Mutating an antibody Fv against a bacterial putative pterin-4-alpha-carbinolamine dehydratase

The target, a putative pterin-4-alpha-carbinolamine dehydratase: MENLIENKCVPCSEGEERIQDSELSEYCLQIPEWKIIEEDGIKKLKRNFKFKNFIEALRFTNLVGNAAEEMHHHPVILTQWGKVEVTWWTHKIKGLHKNDFTMANKTDMLINSFFQ

The starting heavy (HC) and light (LC) variable domains, each numbered sequentially: VH: QVQLQQSDAELVKPGASVKISCKASGYTFTDNYMHWAKQKPEQGLEWIGYIKPSSGSTKYNEKFKGKATLTADKSSSTAYMQLNSLTSEDSAVYFCKRGFPGHWGQGTTLTVSS VL: DIQMTQSPASLSVSVGETVTITCRASENIIYVLAWYQQKQGKSPQLLVYAALFLADGVPSRFSGSGSGTQYSLKINSLQSEDFGSYYCQHLDSYPLTFGGGTRLEIK

Folding the sequences together gives this model.
Amino acid sequence: MENLIENKCVPCSEGEERIQDSELSEYCLQIPEWKIIEEDGIKKLKRNFKFKNFIEALRFTNLVGNAAEEMHHHPVILTQWGKVEVTWWTHKIKGLHKNDFTMANKTDMLINSFFQ
Amino acid sequence: QVQLQQSDAELVKPGASVKISCKASGYTFTDNYMHWAKQKPEQGLEWIGYIKPSSGSTKYNEKFKGKATLTADKSSSTAYMQLNSLTSEDSAVYFCKRGFPGHWGQGTTLTVSS
Amino acid sequence: DIQMTQSPASLSVSVGETVTITCRASENIIYVLAWYQQKQGKSPQLLVYAALFLADGVPSRFSGSGSGTQYSLKINSLQSEDFGSYYCQHLDSYPLTFGGGTRLEIK
């Protein structure tokens, strides 16, 4: 497939399926900086971002938070001096949905606005 | 200091090809994407595409597929854009820029004239 | 493709005035927008990143604002060195399109 990642999130109902393990590699090729991790049996997308200081890390954190509110899909964000860790997954299905890949891609576009 | 030094202005005939260079200094060339943009006086700025110098991977604006080819040479820290089958519509100033929204090169004026 | 509609196309103003330039995106772009200044014969320079934050060295008379599809660049107390062209660009998805530009001229 040429592009699997969409620009907008869709509502995720309780009955929607996780992205199958056989498909994950194809999705991940489109967001190569993200790692799939597993916590308590739940697959999640995780990426760490580095910054010069805490104020820049906090600015990025707030942009990700605002994007999450606009898209109605929310991450875990861990912010510390010079570093932000962002984790995407879909709680309703306890795993990865195409929305998680959409938001990972949006997160990548946000960090690109910070690089000089 | 970050600098992007572009090659000199070009005057060429229709149908020719040109290769514009963008030499990077003041940072690690492979750490950032290199983007290219076109500017015509009456039409403003258009994004052409990017190259990841670390892998050679590219992304193009559909409008420029087949017109532009982006390459990079890690050993010389230089990005290149080749423009093929030139017409008068290709006359413009072309910029390289680091990352997004990063530093810009000084621009390379291309004039395609019979 | 996301279209960026920038207005006004040109503006004739005096030193000391306050100006506002706007960009409207055809879709929500979630703050992923930059503003550039380009003086005659020069390359563009970054003014504002992520819609809201001044680039290093940019005077505080510049400010960016907006959300969703509507974004603005404001210049308070215009100085003579501020004349030139201004462009927005979204960074939300490919292609990374620019607004049509605003030429700011001395009255």

All structures here are computed models, and every binding outcome is a prediction drawn from them, not a measurement.

Trial 1. LC D92, in CDR-L3, forms a salt bridge with target K106. Is the LC D92E variant predicted to be a poorer binder than the starting design?

Result: No, it is a better binder in the model and becomes the current lead. Glutamate keeps the salt bridge, and its extra length may let it meet the lysine more comfortably.

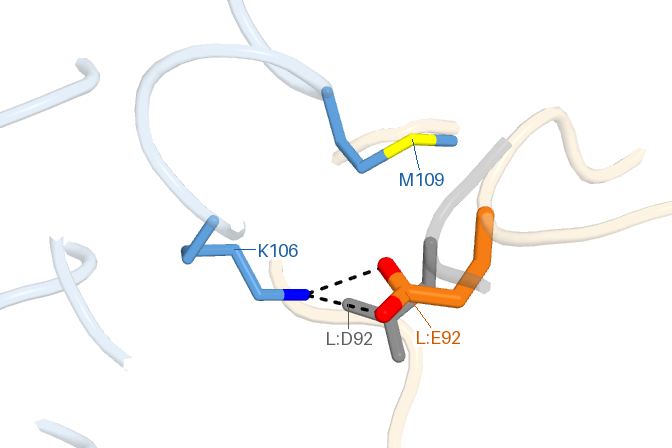
LC D92E near target K106 and M109, with the old side chain gray, the new one orange and target residues blue. Dashes in these pictures mark polar contacts in a single prediction; the discussion ignores those that don't recur across predictions.

Trial 2. LC V32, in CDR-L1, rests against target L110. What consequence does LC V32T have for predicted binding?

Result: Predicted binding becomes stronger, and the mutation is kept. Threonine contacts target F114, while HC N32 gains a hydrogen bond to the backbone of target Q116. Threonine is valine's size but more polar, so the benefit may come from a small resettling of the interface.

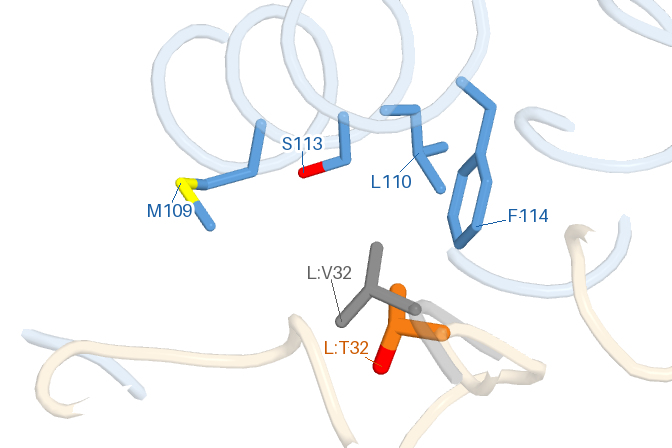
LC V32T with target M109, L110, S113 and F114.

Trial 3. The framework residue LC Y49 hydrogen-bonds to target R59 and lies against F114. Is LC Y49H tolerated without loss of predicted affinity?

Result: No, predicted affinity falls sharply. The model cannot place this variant on the target with confidence. Histidine may be too short to reach a polar partner while covering F114.

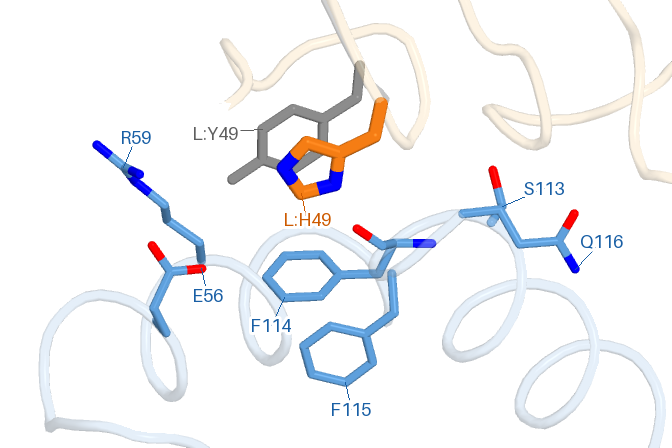
LC Y49H with target E56, R59 and S113 through Q116.

Trial 4. LC L33, in CDR-L1, only grazes target F114. Is the modelled interaction likely to be reinforced by LC L33F?

Result: No, it is likely undermined. Phenylalanine finds no lasting contact with the target. Although new contacts form elsewhere, hydrogen bonds from LC N28 to target E70 and from HC N32 to target Q116 disappear. The larger ring may disturb how the loop sits.

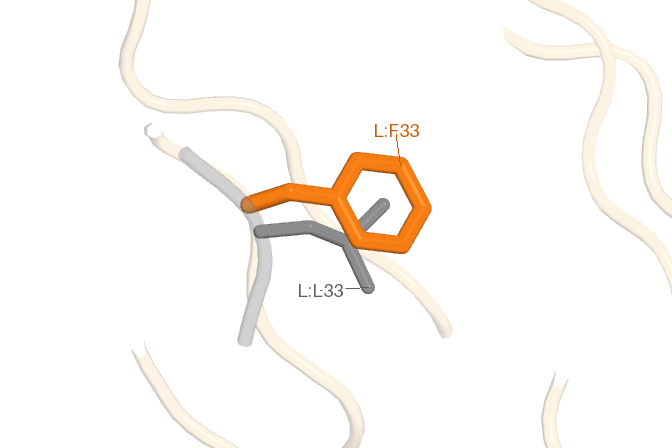
LC L33F, with no target residue near enough to be drawn.

Trial 5. HC P101, in CDR-H3, has no consistent contact with the target in the current lead. How does HC P101A stack up against that lead on predicted binding?

Result: It is predicted to be far ahead and takes over as the current lead. The pose shifts, and alanine brushes target N112, S113, F115 and Q116. HC R98 replaces HC N32 in hydrogen-bonding to the target Q116 backbone, HC F100 moves from target F114 to N112, and LC Y31 meets target L63. Removing proline's ring probably frees the loop to fit the target's C-terminal end.

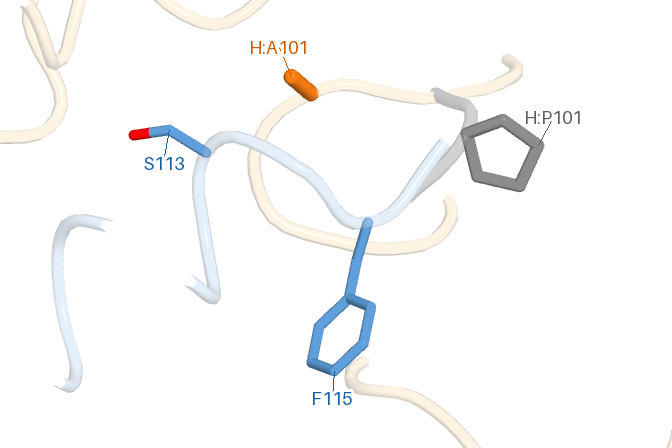
HC P101A near target S113 and F115, with the old binder laid onto the new pose.

Trial 6. LC Y94, in CDR-L3, leans on target M109. Is the LC Y94L variant predicted to be a poorer binder than the current lead?

Result: No, it is an equivalent binder in the model and is not adopted. Leucine loses touch with M109, while LC A50 gains a backbone hydrogen bond with target S113. The tyrosine contact may be dispensable, or its loss may be offset.

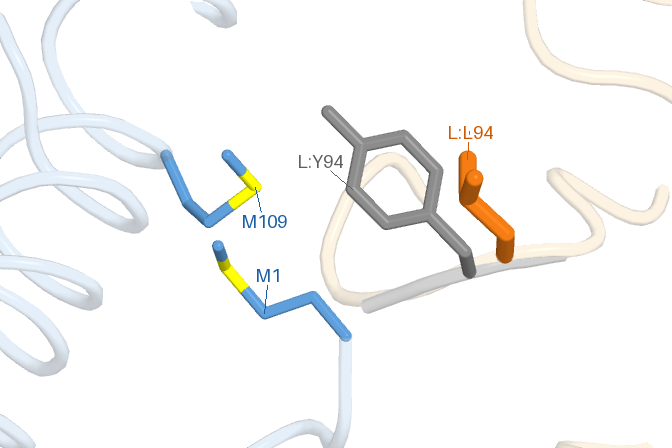
LC Y94L with target M1 and M109.

Trial 7. LC Y31, in CDR-L1, lies against L63 and N66 on a target helix. What consequence does LC Y31F have for predicted binding?

Result: Essentially none is predicted, so tyrosine stays. Phenylalanine touches the same residues, suggesting that the hydroxyl adds little.

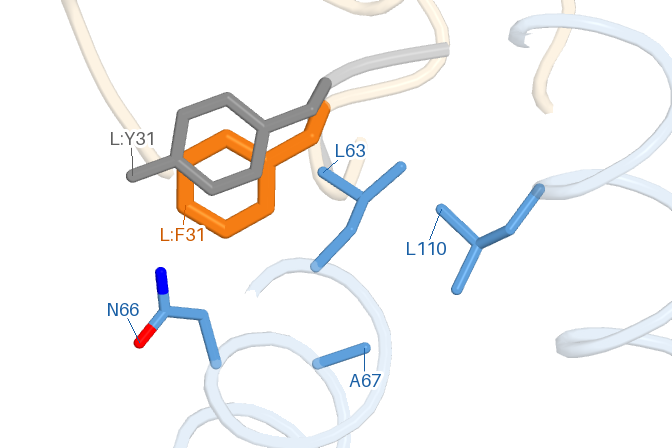
LC Y31F with target L63, N66, A67 and L110.

Trial 8. LC A50, in CDR-L2, lightly touches target L63, S113 and F114. Is LC A50L tolerated without loss of predicted affinity?

Result: No, predicted affinity drops. Leucine presses more fully on those residues, and LC Y49 gains a hydrogen bond to target Q116 but loses one to E56. LC F53 also leaves target F114, and LC L91 leaves target S113. The added bulk seems to push neighboring contacts apart.

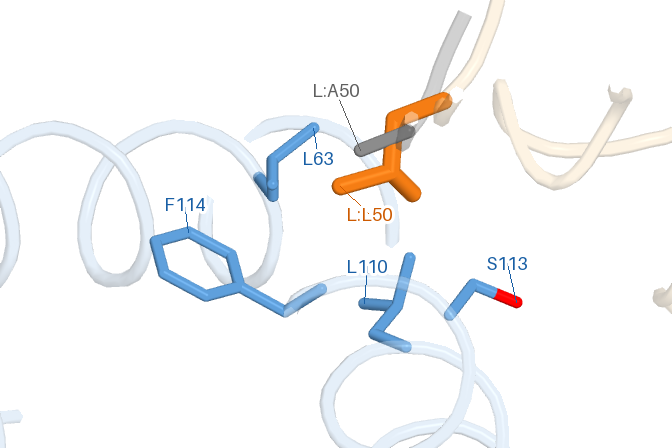
LC A50L with target L63, L110, S113 and F114.

Trial 9. HC Y33, in CDR-H1, makes glancing contact with target N112. Is the modelled interaction likely to be reinforced by HC Y33W?

Result: No, it is likely weakened. Tryptophan makes no stable target contact, and the salt bridge from HC K52 to target E33 is lost. The wider ring may crowd that lysine out of position.

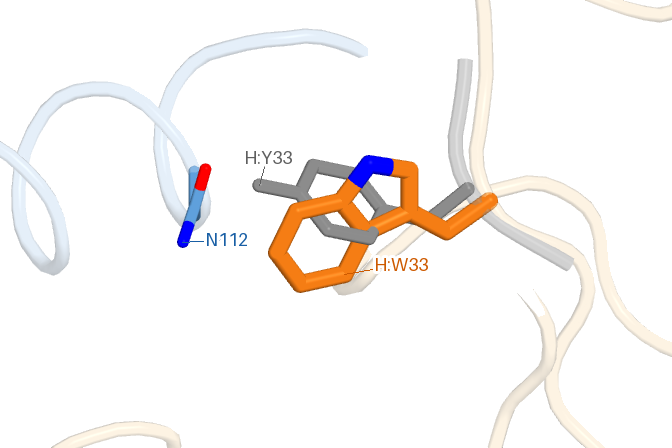
HC Y33W beside target N112.

Trial 10. LC L96, in CDR-L3, does not reliably touch the target. How does LC L96F stack up against the current lead on predicted binding?

Result: The two are predicted to be roughly level, and leucine stays. Phenylalanine does not engage the target either, which probably explains the tie. LC Y31 gains a hydrogen bond to target E70, to no evident benefit.

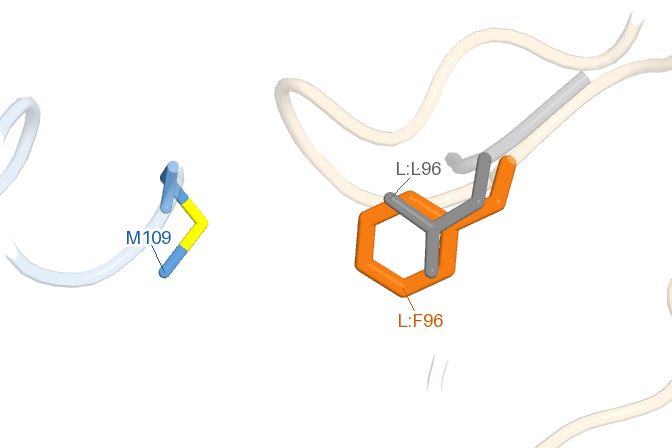
LC L96F with target M109.

Trial 11. HC G102, in CDR-H3, just reaches the target's last residue, Q116. Is the HC G102Y variant predicted to be a poorer binder than the current lead?

Result: Yes, a much poorer binder in the model. The new tyrosine, LC L46 and LC Y49 all contact target F115, but HC R98 and LC Y49 lose their hold on target Q116. Glycine probably leaves room that the target's tail needs.

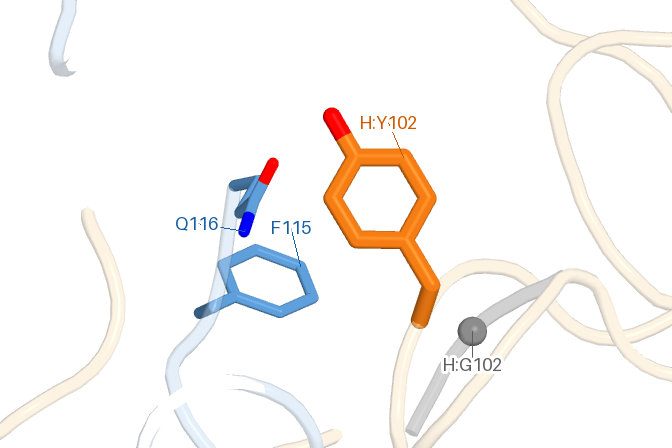
HC G102Y with target F115 and Q116.

Trial 12. In the current lead, LC Y49 hydrogen-bonds to target E56 and sits against F114 and Q116. What consequence does LC Y49R have for predicted binding?

Result: Predicted binding becomes stronger, and this variant is now the current lead. Arginine forms a salt bridge with E56, hydrogen-bonds to the F114 backbone and still lies against F114 and Q116. LC A50 gains a backbone hydrogen bond with target S113, and LC D56 hydrogen-bonds to target Q116. Arginine offers reach that histidine lacks, and its new bonds apparently outweigh the like charge of nearby target R59.

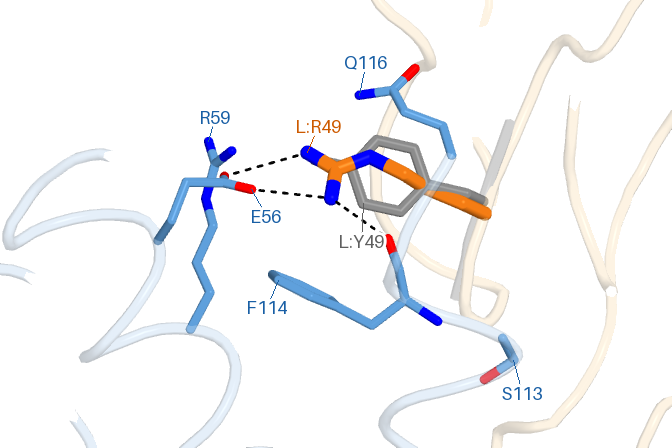
LC Y49R with target E56, R59, S113, F114 and Q116.

Trial 13. LC Y31 still rests on target L63 and N66. Is LC Y31G tolerated without loss of predicted affinity?

Result: Yes, predicted affinity is about unchanged, though the mutation is not kept. Glycine only skims target S113, LC I30 trades target M71 for L110, and LC D56 sits less snugly on target Q116. Even the ring at LC 31 appears dispensable, perhaps because its neighbor adjusts.

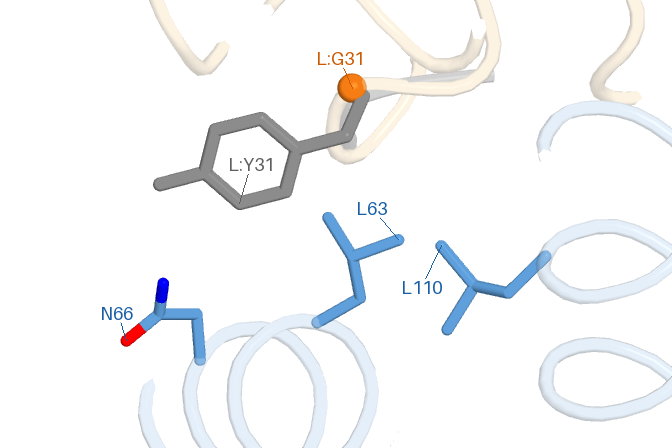
LC Y31G with target L63, N66 and L110.

Trial 14. HC F100, in CDR-H3, sits against target N112. Is the modelled interaction likely to be reinforced by HC F100Y?

Result: No, it is likely left as is, and phenylalanine remains. Tyrosine makes the same contact, and its hydroxyl seems to find no target partner.

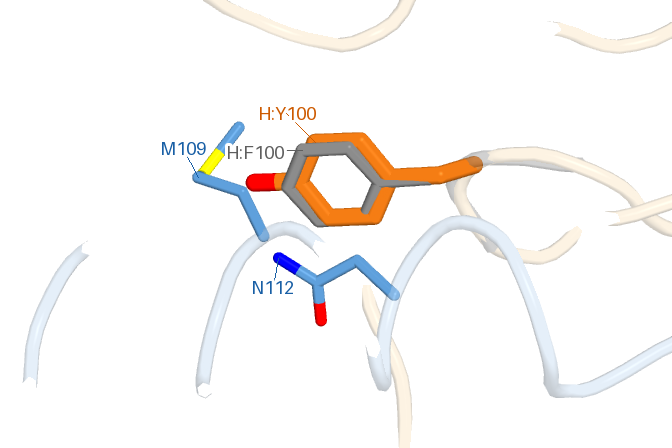
HC F100Y with target M109 and N112.

Trial 15. LC E27, in CDR-L1, has no lasting contact with the target. How does LC E27D stack up against the current lead on predicted binding?

Result: It comes out roughly level in the prediction and is set aside. Aspartate keeps the charge and only brushes target K8, so the position is probably too peripheral to matter.

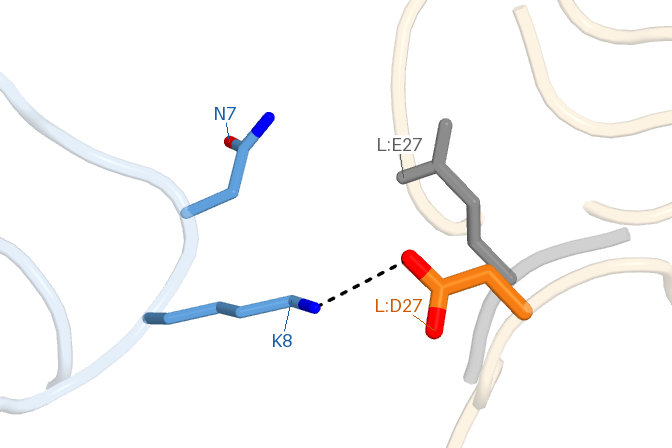
LC E27D with target N7 and K8.

Trial 16. LC A50 now shares a backbone-to-backbone hydrogen bond with target S113 and nestles against S113 and F114. Is the LC A50Y variant predicted to be a poorer binder than the current lead?

Result: Yes, a far poorer binder by prediction, with no reliable placement on the target. A large ring probably cannot fit where the two backbones come so close.

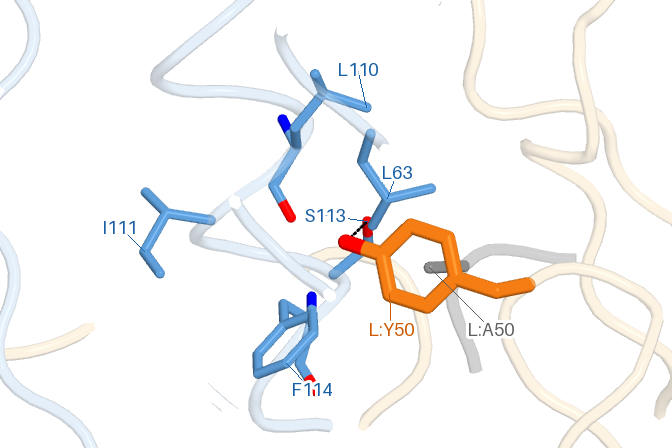
LC A50Y with target L63, L110, I111, S113 and F114.

Trial 17. HC K52, in CDR-H2, forms a salt bridge with E33 in a target loop. What consequence does HC K52R have for predicted binding?

Result: Predicted binding is about the same, so lysine stays. Arginine preserves the bridge, suggesting that either positive side chain serves.

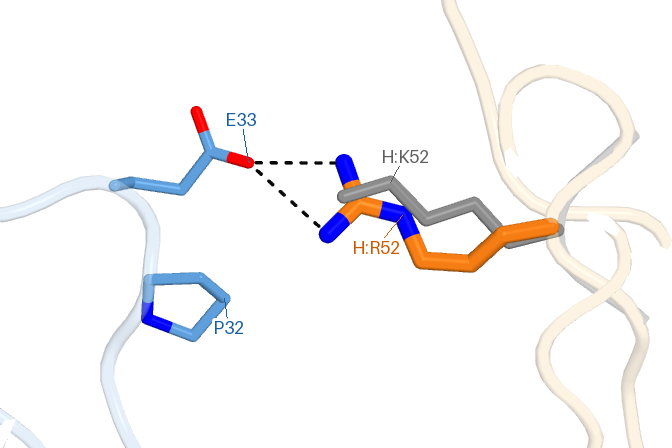
HC K52R with target P32 and E33.

Trial 18. LC A50 remains against target S113 and F114, backbone-bonded to S113. Is LC A50N tolerated without loss of predicted affinity?

Result: No, the predicted loss is large. Asparagine contacts target L63, S113 and F114 and hydrogen-bonds to S113 and the backbones of L110 and F114. However, the backbone-to-backbone bond is gone, and LC R49 no longer lies against target F114. As with leucine and tyrosine, size is the likely problem, and burying a polar amide may add to the cost.

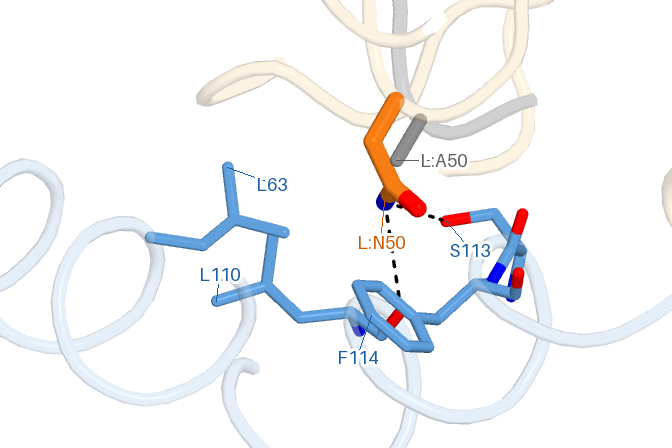
LC A50N with target L63, L110, S113 and F114.

The best design overall carries HC P101A and LC V32T/Y49R/D92E. It has a confidently modelled interface and is predicted to bind far better than the starting design.

Its sequences: VH: QVQLQQSDAELVKPGASVKISCKASGYTFTDNYMHWAKQKPEQGLEWIGYIKPSSGSTKYNEKFKGKATLTADKSSSTAYMQLNSLTSEDSAVYFCKRGFAGHWGQGTTLTVSS VL: DIQMTQSPASLSVSVGETVTITCRASENIIYTLAWYQQKQGKSPQLLVRAALFLADGVPSRFSGSGSGTQYSLKINSLQSEDFGSYYCQHLESYPLTFGGGTRLEIK

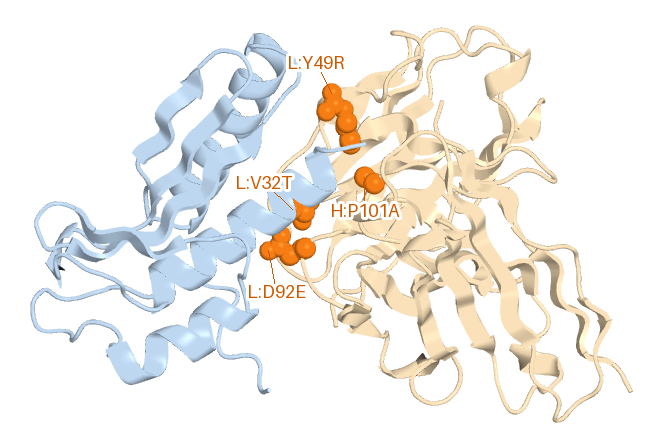
The whole final complex, with the target pale blue, the binder pale orange and side chains that differ from the start as orange spheres.

The predictions favor a binder that fits closely around the target's C-terminal stretch, K106 to Q116, and the helical face from E56 to M71. They favor small residues at the tight spots: alanine at LC 50 and HC 101 against target S113, glycine at HC 102 by the tail, and threonine at LC 32 against target M109, L110 and S113.

Around these, the models favor long charged side chains: arginine at LC 49 for target E56, glutamate at LC 92 for target K106, and lysine or arginine at HC 52 for target E33. HC R98 and LC D56 hold target Q116, while LC I30, F53 and L91 supply nonpolar contact, though none of these five was mutated. The substitutions tried at LC 27, 31, 94 and 96 and HC 100 make little predicted difference.

The predictions argue against a short ring like histidine at LC 49, and against added bulk at LC 50, LC 33, HC 33 or HC 102. On this target, extra contacts at one residue are a poor trade when they dislodge those of its neighbors.